The target was an IrrE N-terminal-like domain-containing protein from Candidatus Saccharibacteria.

Target sequence: MSSLIHKLKTTHPDIAFVQGEEFLWSPSNRTIFYNPEAPQASLLLLHEFSHSVLDHHTYNRDVELIAMESAAWEHAATLAEKYAVRFNDDVVQDHLDTYREWLHARSLCPECTANGYQTTTNTYQCPACLHQWRVNEARICALRRYKVQTPTR

Starting binder sequence: MIEYNEEKVKENMEYVKDNPLLKEVLEEYLKKQGKYISLEDFDFEKLSEEDKKNFASYLEQLVALAGGLGKPKDKRRSERADKYLRQIFKKYR

In silico complex, binder last:
Amino acid sequence: MSSLIHKLKTTHPDIAFVQGEEFLWSPSNRTIFYNPEAPQASLLLLHEFSHSVLDHHTYNRDVELIAMESAAWEHAATLAEKYAVRFNDDVVQDHLDTYREWLHARSLCPECTANGYQTTTNTYQCPACLHQWRVNEARICALRRYKVQTPTR
Amino acid sequence: MIEYNEEKVKENMEYVKDNPLLKEVLEEYLKKQGKYISLEDFDFEKLSEEDKKNFASYLEQLVALAGGLGKPKDKRRSERADKYLRQIFKKYR
């Protein structure tokens, strides 16, 4: 773990790495949090580092979050090859599945339970019954598999 | 208003057209809108700007929910995505 972090710091010396219980990229602090004791810790570290390389920070729609996570995994695959870290697609898809489940739950129409889509940054619309609801009224679902955290909306 | 990317719309349309269940779900959406019956006569460029934004947003939503559908290596994820899409299809009735 420390050897990998040293190599990453060489390419991006402005990024801080802080040991904790979770994996997270903090764009405001330009800091990566990591847990060296976690299963697949090196791969998860590369995932968070990839968010920093891709300059991920905010998103406007729920689907954009999944796209950002997918892009971070695609970049992490290239880094895993470069740094001889074992790449495990099952870990990647399990991680992405938590976002897919989150999106499914958040987009359920409260009137008819069809999955809606966002017409604005704040509004979902149902394609079947045309009901509209606000994003902050969407169902709560756990977002991150490796952290204890309640989704915000 | 939601911004959209025309290149992303084209990529998502290609993904949907290669998947019979996604194609069926998207065609039900188009029928519900009252302007199109199938993807064969559909022309994204002829939509109003508001309709383009809504269509692009729904298309992106469908593709995101269908993640892993039809991938040969991951039958388990394909079956899960197929289940979600069948549930969506039932809700149009």
């Amino acid at each position: 773990m420390s050897s990998l972090i040293h190599k990453l710091k060489t390419t991006h010396p402005d990024i801080a790495f802080v040991q904790g219980e979770e994996f997270l990229w903090s764009p405001s602090n330009r800091t990566i949090f990591y847990n060296p004791e976690a299963p697949q810790a090196s791969l998860l570290l590369l995932h968070e580092f990839s968010h920093s390389v891709l300059d991920h920070h905010t998103y406007n729609r729920d689907v954009e979050l999944i796209a950002m996570e997918s892009a971070a995994w695609e970049h992490a695959a290239t880094l895993a090859e470069k740094y001889a870290v074992r790449f495990n697609d099952d870990v990647v898809q399990d991680h992405l599945d938590t976002y897919r489940e989150w999106l499914h739950a958040r987009s359920l129409c409260p009137e008819c339970t069809a999955n809606g889509y966002q017409t604005t940054t704040n509004t979902y619309q149902c394609p079947a019954c045309l009901h509209q609801w606000r994003v902050n009224e969407a169902r709560i679902c756990a977002l991150r598999r490796y952290k204890v955290q309640t989704p915000t909306r | 208003m939601i911004e959209y990317n025309e290149e992303k719309v084209k990529e998502n349309m290609e993904y949907v057209k290669d998947n019979p269940l996604l194609k069926e779900v998207l065609e039900e959406y188009l029928k519900k809108q009252g302007k199109y019956i199938s993807l064969e006569d559909f022309d994204f460029e002829k939509l109003s700007e508001e309709d383009k934004k809504n269509f692009a947003s729904y298309l992106e939503q469908l593709v995101a929910l269908a993640g892993g559908l039809g991938k040969p290596k991951d039958k388990r994820r394909s079956e899960r995505a197929d289940k979600y899409l069948r549930q969506i299809f039932k809700k149009y009735r």

All structures and binding effects described here were predicted by computation rather than measured in the laboratory.

## Trial 1: N54D

The first mutation, N54D, replaced a helix 3 asparagine that rested against the target's Y117. It was expected to leave affinity essentially unchanged, and the starting design remained the running best. The similarly sized aspartate kept the contact, suggesting that the amide was not essential.

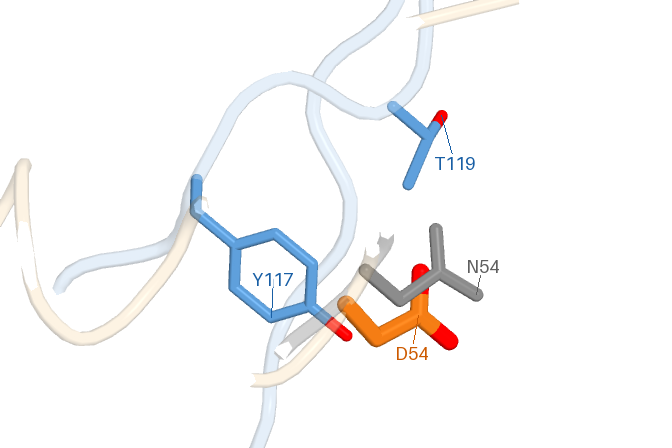
N54D beside target Y117 and T119, with the old side chain gray, the new one orange and target residues blue. The close-ups each come from a single predicted structure, whose polar contacts are dashed; the discussion ignores those that don't recur across predictions.

## Trial 2: E60L+K91Y

In binder helix 3, E60 formed a salt bridge with target R61 and touched V63; in helix 4, K91 hydrogen-bonded to target T113 and touched A114. E60L+K91Y was expected to reduce affinity sharply and was discarded. Tyrosine preserved the lysine's contacts, but leucine retained only V63, and binder I2 lost its hold on the target. The missing charge pair was a plausible cause, although it was not tested alone.

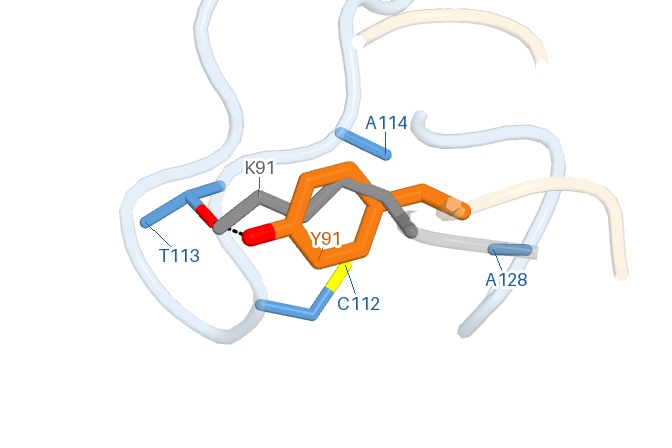
K91Y with target C112, T113, A114 and A128.

## Trial 3: Q61K

Binder Q61, in helix 3, lay against target L103, G116 and Y117 and hydrogen-bonded to S107. A large reduction in affinity was expected from Q61K, which was rejected. Lysine found hydrogen bonds to target N115 and the G116 backbone but gave up the S107 bond and the Y117 contact. This partly nonpolar site probably suited a neutral amide better than a charge.

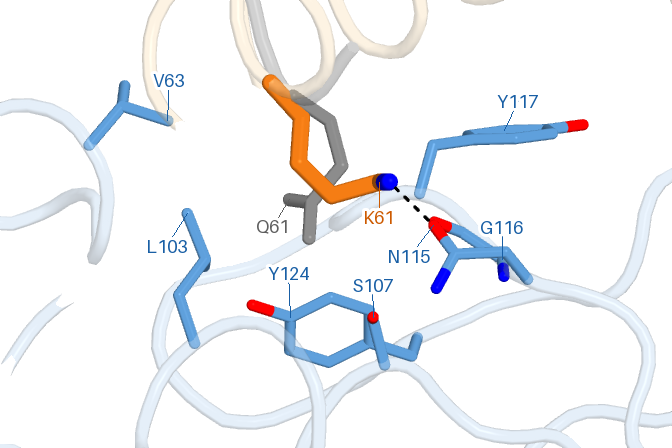
Q61K among target residues including L103, S107, N115, G116 and Y117.

## Trial 4: K91H

K91H changed only the binder lysine beside target T113 and A114. Expected affinity stayed about the same, so the lysine was retained. Histidine kept both contacts and added a hydrogen bond to the target's C112 backbone, without evident benefit. The position apparently did not require lysine, which strengthened the suspicion of E60L in trial 2.

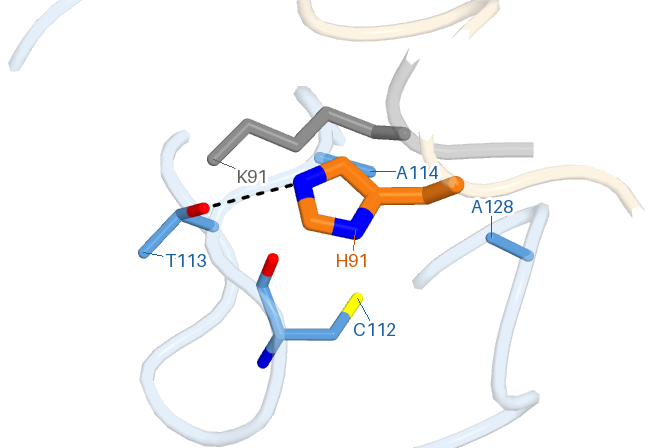
K91H with target C112, T113, A114 and A128.

## Trial 5: E3Y+Y58F

The binder's loop residue E3 only grazed target R61, whereas Y58 in helix 3 lay against target Y117 and P127. E3Y+Y58F was expected to make little difference to affinity and was not adopted. Y3 found no stable partner, and F58 preserved both contacts, implying that the ring could serve without its hydroxyl.

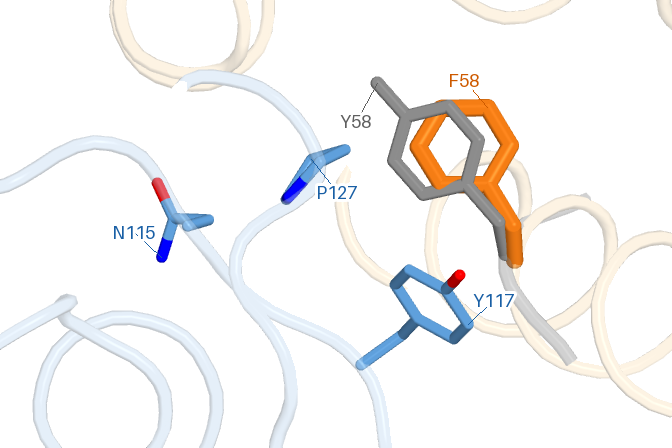
Y58F near target N115, Y117 and P127.

## Trial 6: P72N

P72N replaced a binder loop proline that had no persistent contact with the target. The mutation was expected to enhance affinity, and this design became the running best. N72 hydrogen-bonded to the backbone of target E74, touched V92, and used its own backbone to bond with Q93. Unlike proline, asparagine offers a backbone NH and a polar side chain, which probably helped the loop settle against the target's helices.

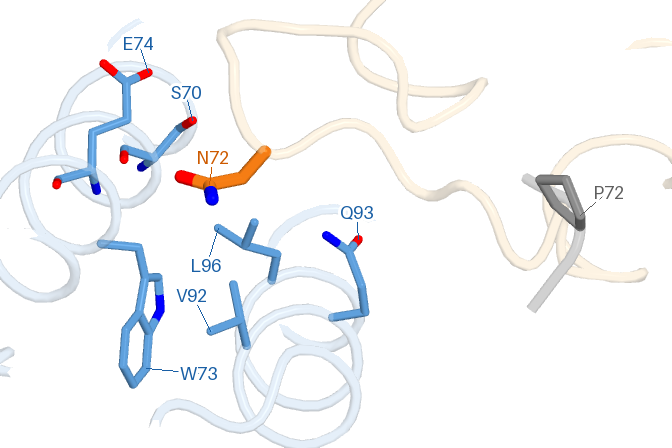
P72N, with the old binder overlaid on the new pose, near target S70, W73, E74, V92, Q93 and L96.

## Trial 7: E60S+K71S

E60S+K71S altered the binder glutamate paired with target R61 and a loop lysine that touched target E74 and bonded to it through its backbone. Affinity was expected to fall steeply, and both mutations were dropped. S60 only brushed R61 and V63, while S71 made no lasting contact. Serine was probably too short at either site, but the two losses could not be separated.

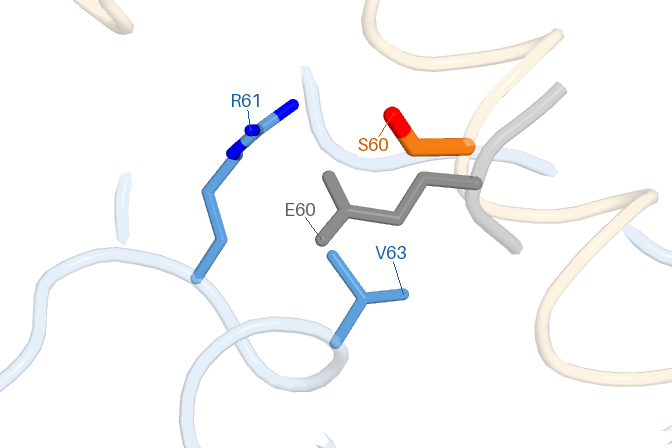
E60S beside target R61 and V63.

## Trial 8: M13I

Binder M13, in helix 1, had no regular contact with the target. No appreciable change in affinity was expected from M13I, and the running best stood. Isoleucine likewise stayed off the interface, consistent with a harmless exchange of hydrophobic residues.

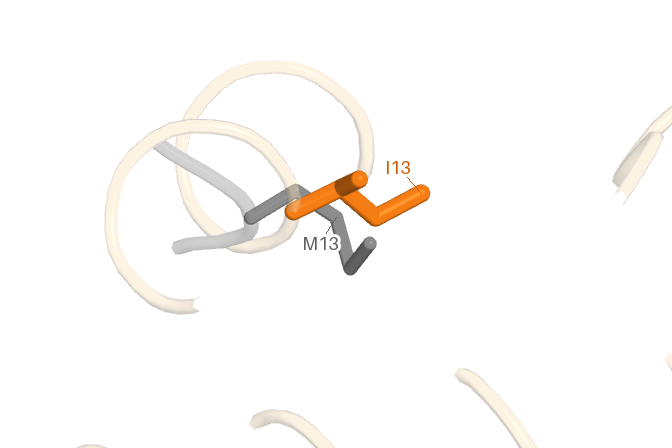
M13I, with no target residue close enough to be drawn.

## Trial 9: D74P

The binder's loop residue D74 touched target Q93 and sat near the like charge of D97. D74P was expected to reduce affinity and was set aside. Proline kept the Q93 contact and removed the apparent repulsion, so the local contacts did not explain the result. Its rigid backbone may have strained the loop.

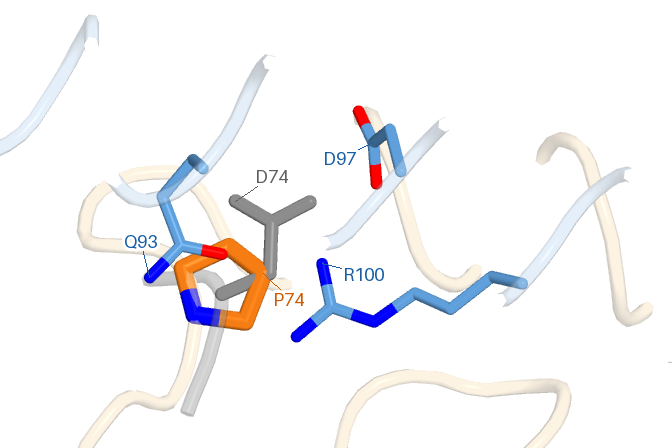
D74P near target Q93, D97 and R100.

## Trial 10: Y58I+N72K

This trial combined Y58I, at the binder tyrosine facing target Y117 and P127, with N72K, at the asparagine engaging target E74, V92 and Q93. The pair was expected to reduce affinity greatly and was rejected. I58 still reached both partners, but K72 made no stable contact. Loss of the loop's hydrogen bonds seemed the likelier cause, though removing the aromatic ring may have contributed.

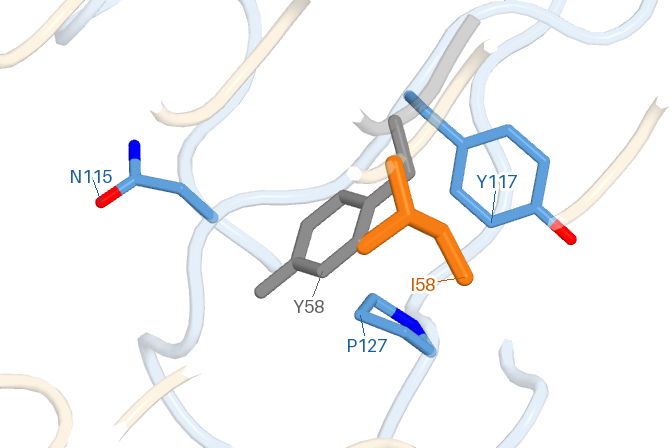
Y58I near target N115, Y117 and P127.

## Trial 11: R76L

In the running best, the binder's loop residue R76 formed salt bridges with target D90, D94 and D97 and touched Q93. With R76L, a severe drop in affinity was expected, so arginine was kept. Leucine had no sustained contact with the target. This acidic patch apparently called for a long, positively charged side chain.

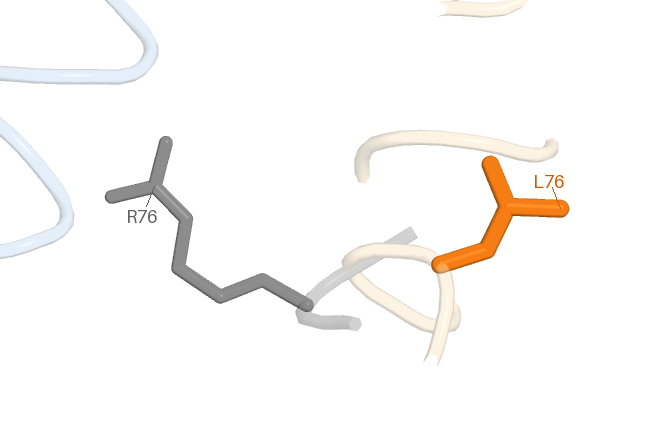
R76L, with the old binder overlaid on the new pose and no target residue close enough to be drawn.

## Trial 12: Q61W+N72S

Q61W+N72S replaced the binder glutamine bonded to target S107 and the loop asparagine bonded to target E74 and Q93. The combination was expected to reduce affinity substantially and was not retained. Tryptophan kept L103 and the S107 bond but exchanged G116 and Y117 for N115, while serine merely skimmed target D90. Either an oversized ring or a loosened loop could have been responsible.

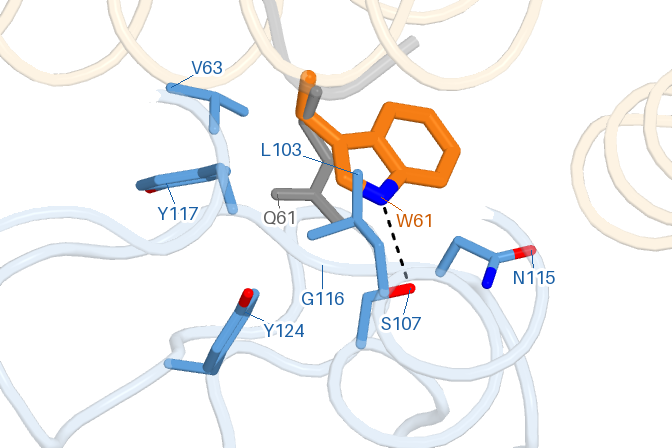
Q61W among target residues including L103, S107, N115, G116 and Y117.

## Trial 13: Q61S

Q61S shortened the binder side chain lying among target L103, S107, G116 and Y117. A reduction in affinity was expected, and the running best was unchanged. Serine lost L103 and S107 and came only faintly into contact with V63, G116 and Y117. Every replacement tried here weakened or lost the Y117 contact, suggesting that glutamine had the length and polarity to span the site.

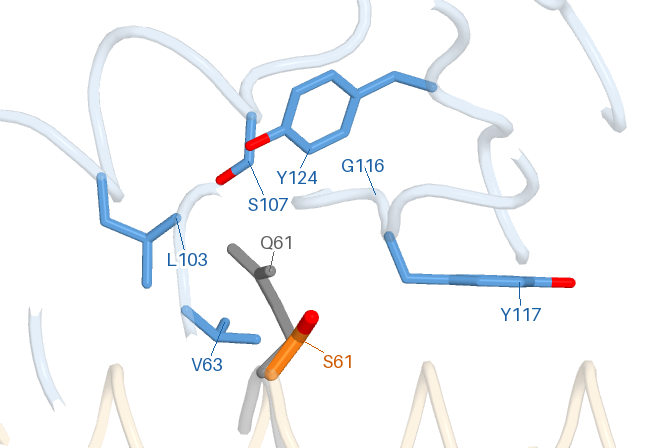
Q61S among target residues including V63, L103, S107, G116 and Y117.

## Trial 14: K32R+Y92L

K32, in binder helix 2, hydrogen-bonded to the backbone of target A128, while Y92, in helix 4, lay against target P127 and A128. K32R+Y92L was expected to enhance affinity and was carried forward as the running best. Arginine kept the bond and also leaned against A128, and leucine kept both nonpolar contacts. Binder I2 gained a backbone hydrogen bond with target T119, although binder Y29 lost target Y117. A closer fit around the target's loop may have helped, but neither mutation could be credited alone.

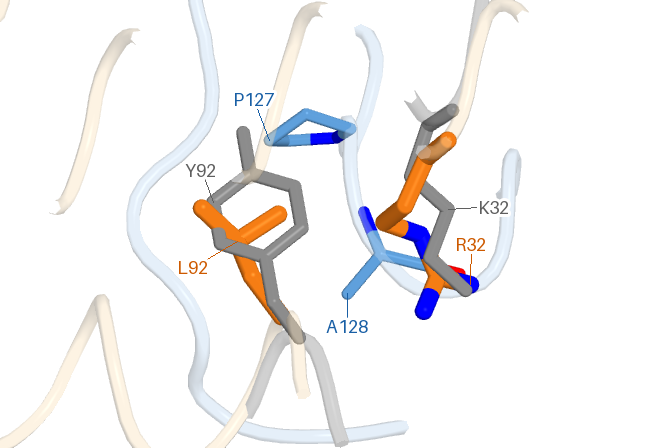
K32R and Y92L around target P127 and A128.

## Trial 15: E60L+L65I

Both mutations in E60L+L65I fell in binder helix 3, where E60 paired with target R61 and L65 touched target L103, H104 and N115. Affinity was expected to decline sharply, and the design was discarded. The salt bridge again disappeared, and I65 no longer reached N115. The charge loss echoed earlier trials, though isoleucine's branching near the backbone may also have fitted poorly.

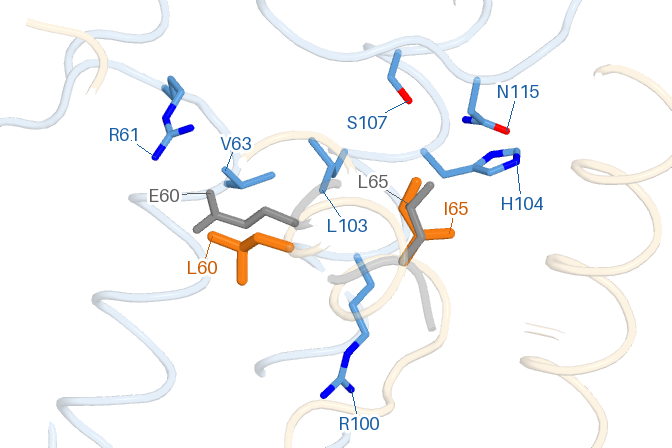
E60L and L65I with target residues including R61, V63, L103, H104 and N115.

## Trial 16: E60T+L92I

E60T+L92I changed the binder's partner for target R61 and the leucine resting on target P127 and A128. A large loss of affinity was expected, and neither mutation was kept. T60 touched only V63, and I92 only P127. Every replacement of E60 had removed the salt bridge, pointing to a need for negative charge, although each had come with another mutation.

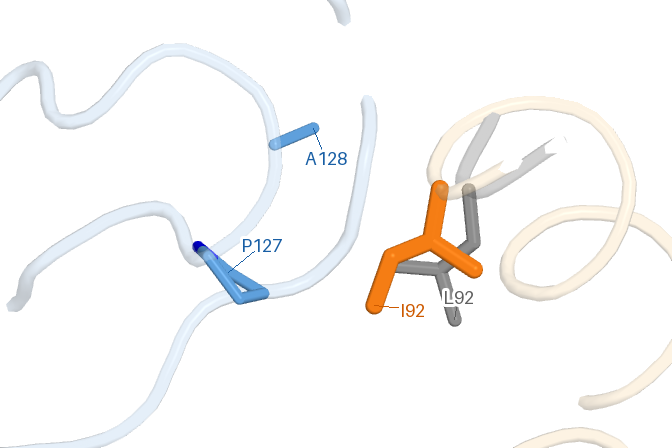
L92I beside target P127 and A128.

## Trial 17: L65F+I88F

Binder L65 touched target L103, H104 and N115, and I88, in helix 4, also met N115. L65F+I88F was expected to reduce affinity considerably and was rejected. Both phenylalanines kept these partners, but the bond between binder I2 and target T119 was lost, as were the contacts of binder Q61 and N72 with the surfaces of target G116 and V92, respectively. Q61 instead bonded to the G116 backbone. The added bulk may have shifted the binder.

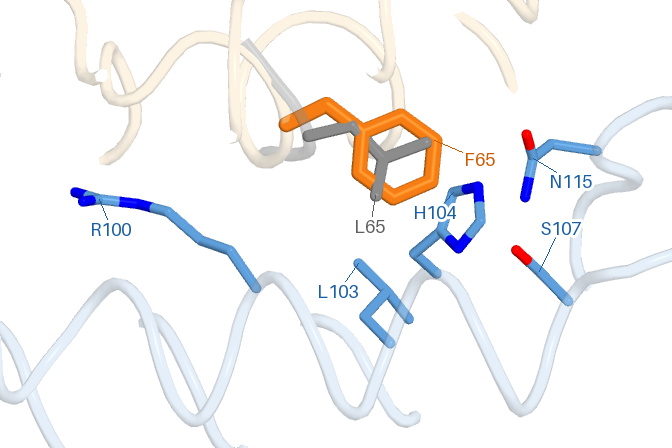
L65F near target R100, L103, H104, S107 and N115.

## What the target wants from a binder

The best design overall came from trial 14 and carried K32R+P72N+Y92L. Its interface was predicted with confidence, and its expected affinity was greatly enhanced over that of the starting design.

Final binder sequence: MIEYNEEKVKENMEYVKDNPLLKEVLEEYLKRQGKYISLEDFDFEKLSEEDKKNFASYLEQLVALAGGLGKNKDKRRSERADKYLRQIFKKLR

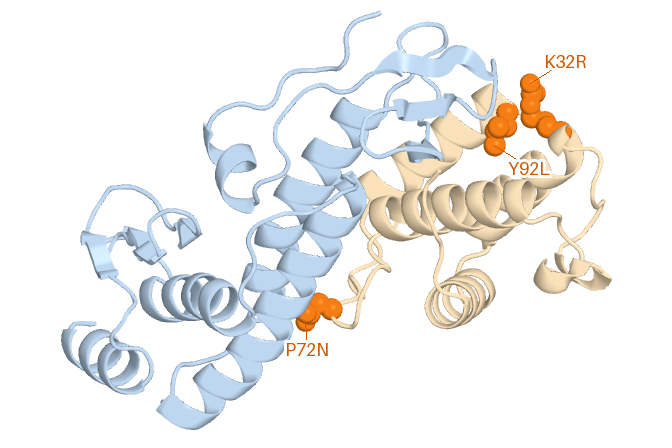
The final complex, with the target pale blue, the binder pale orange and side chains differing from the start as orange spheres.

The predictions favored complementary charges: binder R76 against the acidic patch around target D94 and D97, and probably E60 against target R61. They also favored neutral amides at two binder positions, with Q61 spanning target L103, S107 and Y117, and N72 holding the loop against target S70, V92 and Q93 in the final model.

Around target P127 and A128, the preferred binder combination was R32 with L92. Aliphatic L65 and I88 appeared to suit the surface near target N115, while binder positions 13, 54 and 91 tolerated some variation, as did 58 when it stayed aromatic.

The predictions argued against leucine at binder position 76, proline at 72 or 74, and lysine or serine at 61. Less directly, from paired mutations, they discouraged removing the charge at 60, replacing N72, or enlarging 65 and 88 together.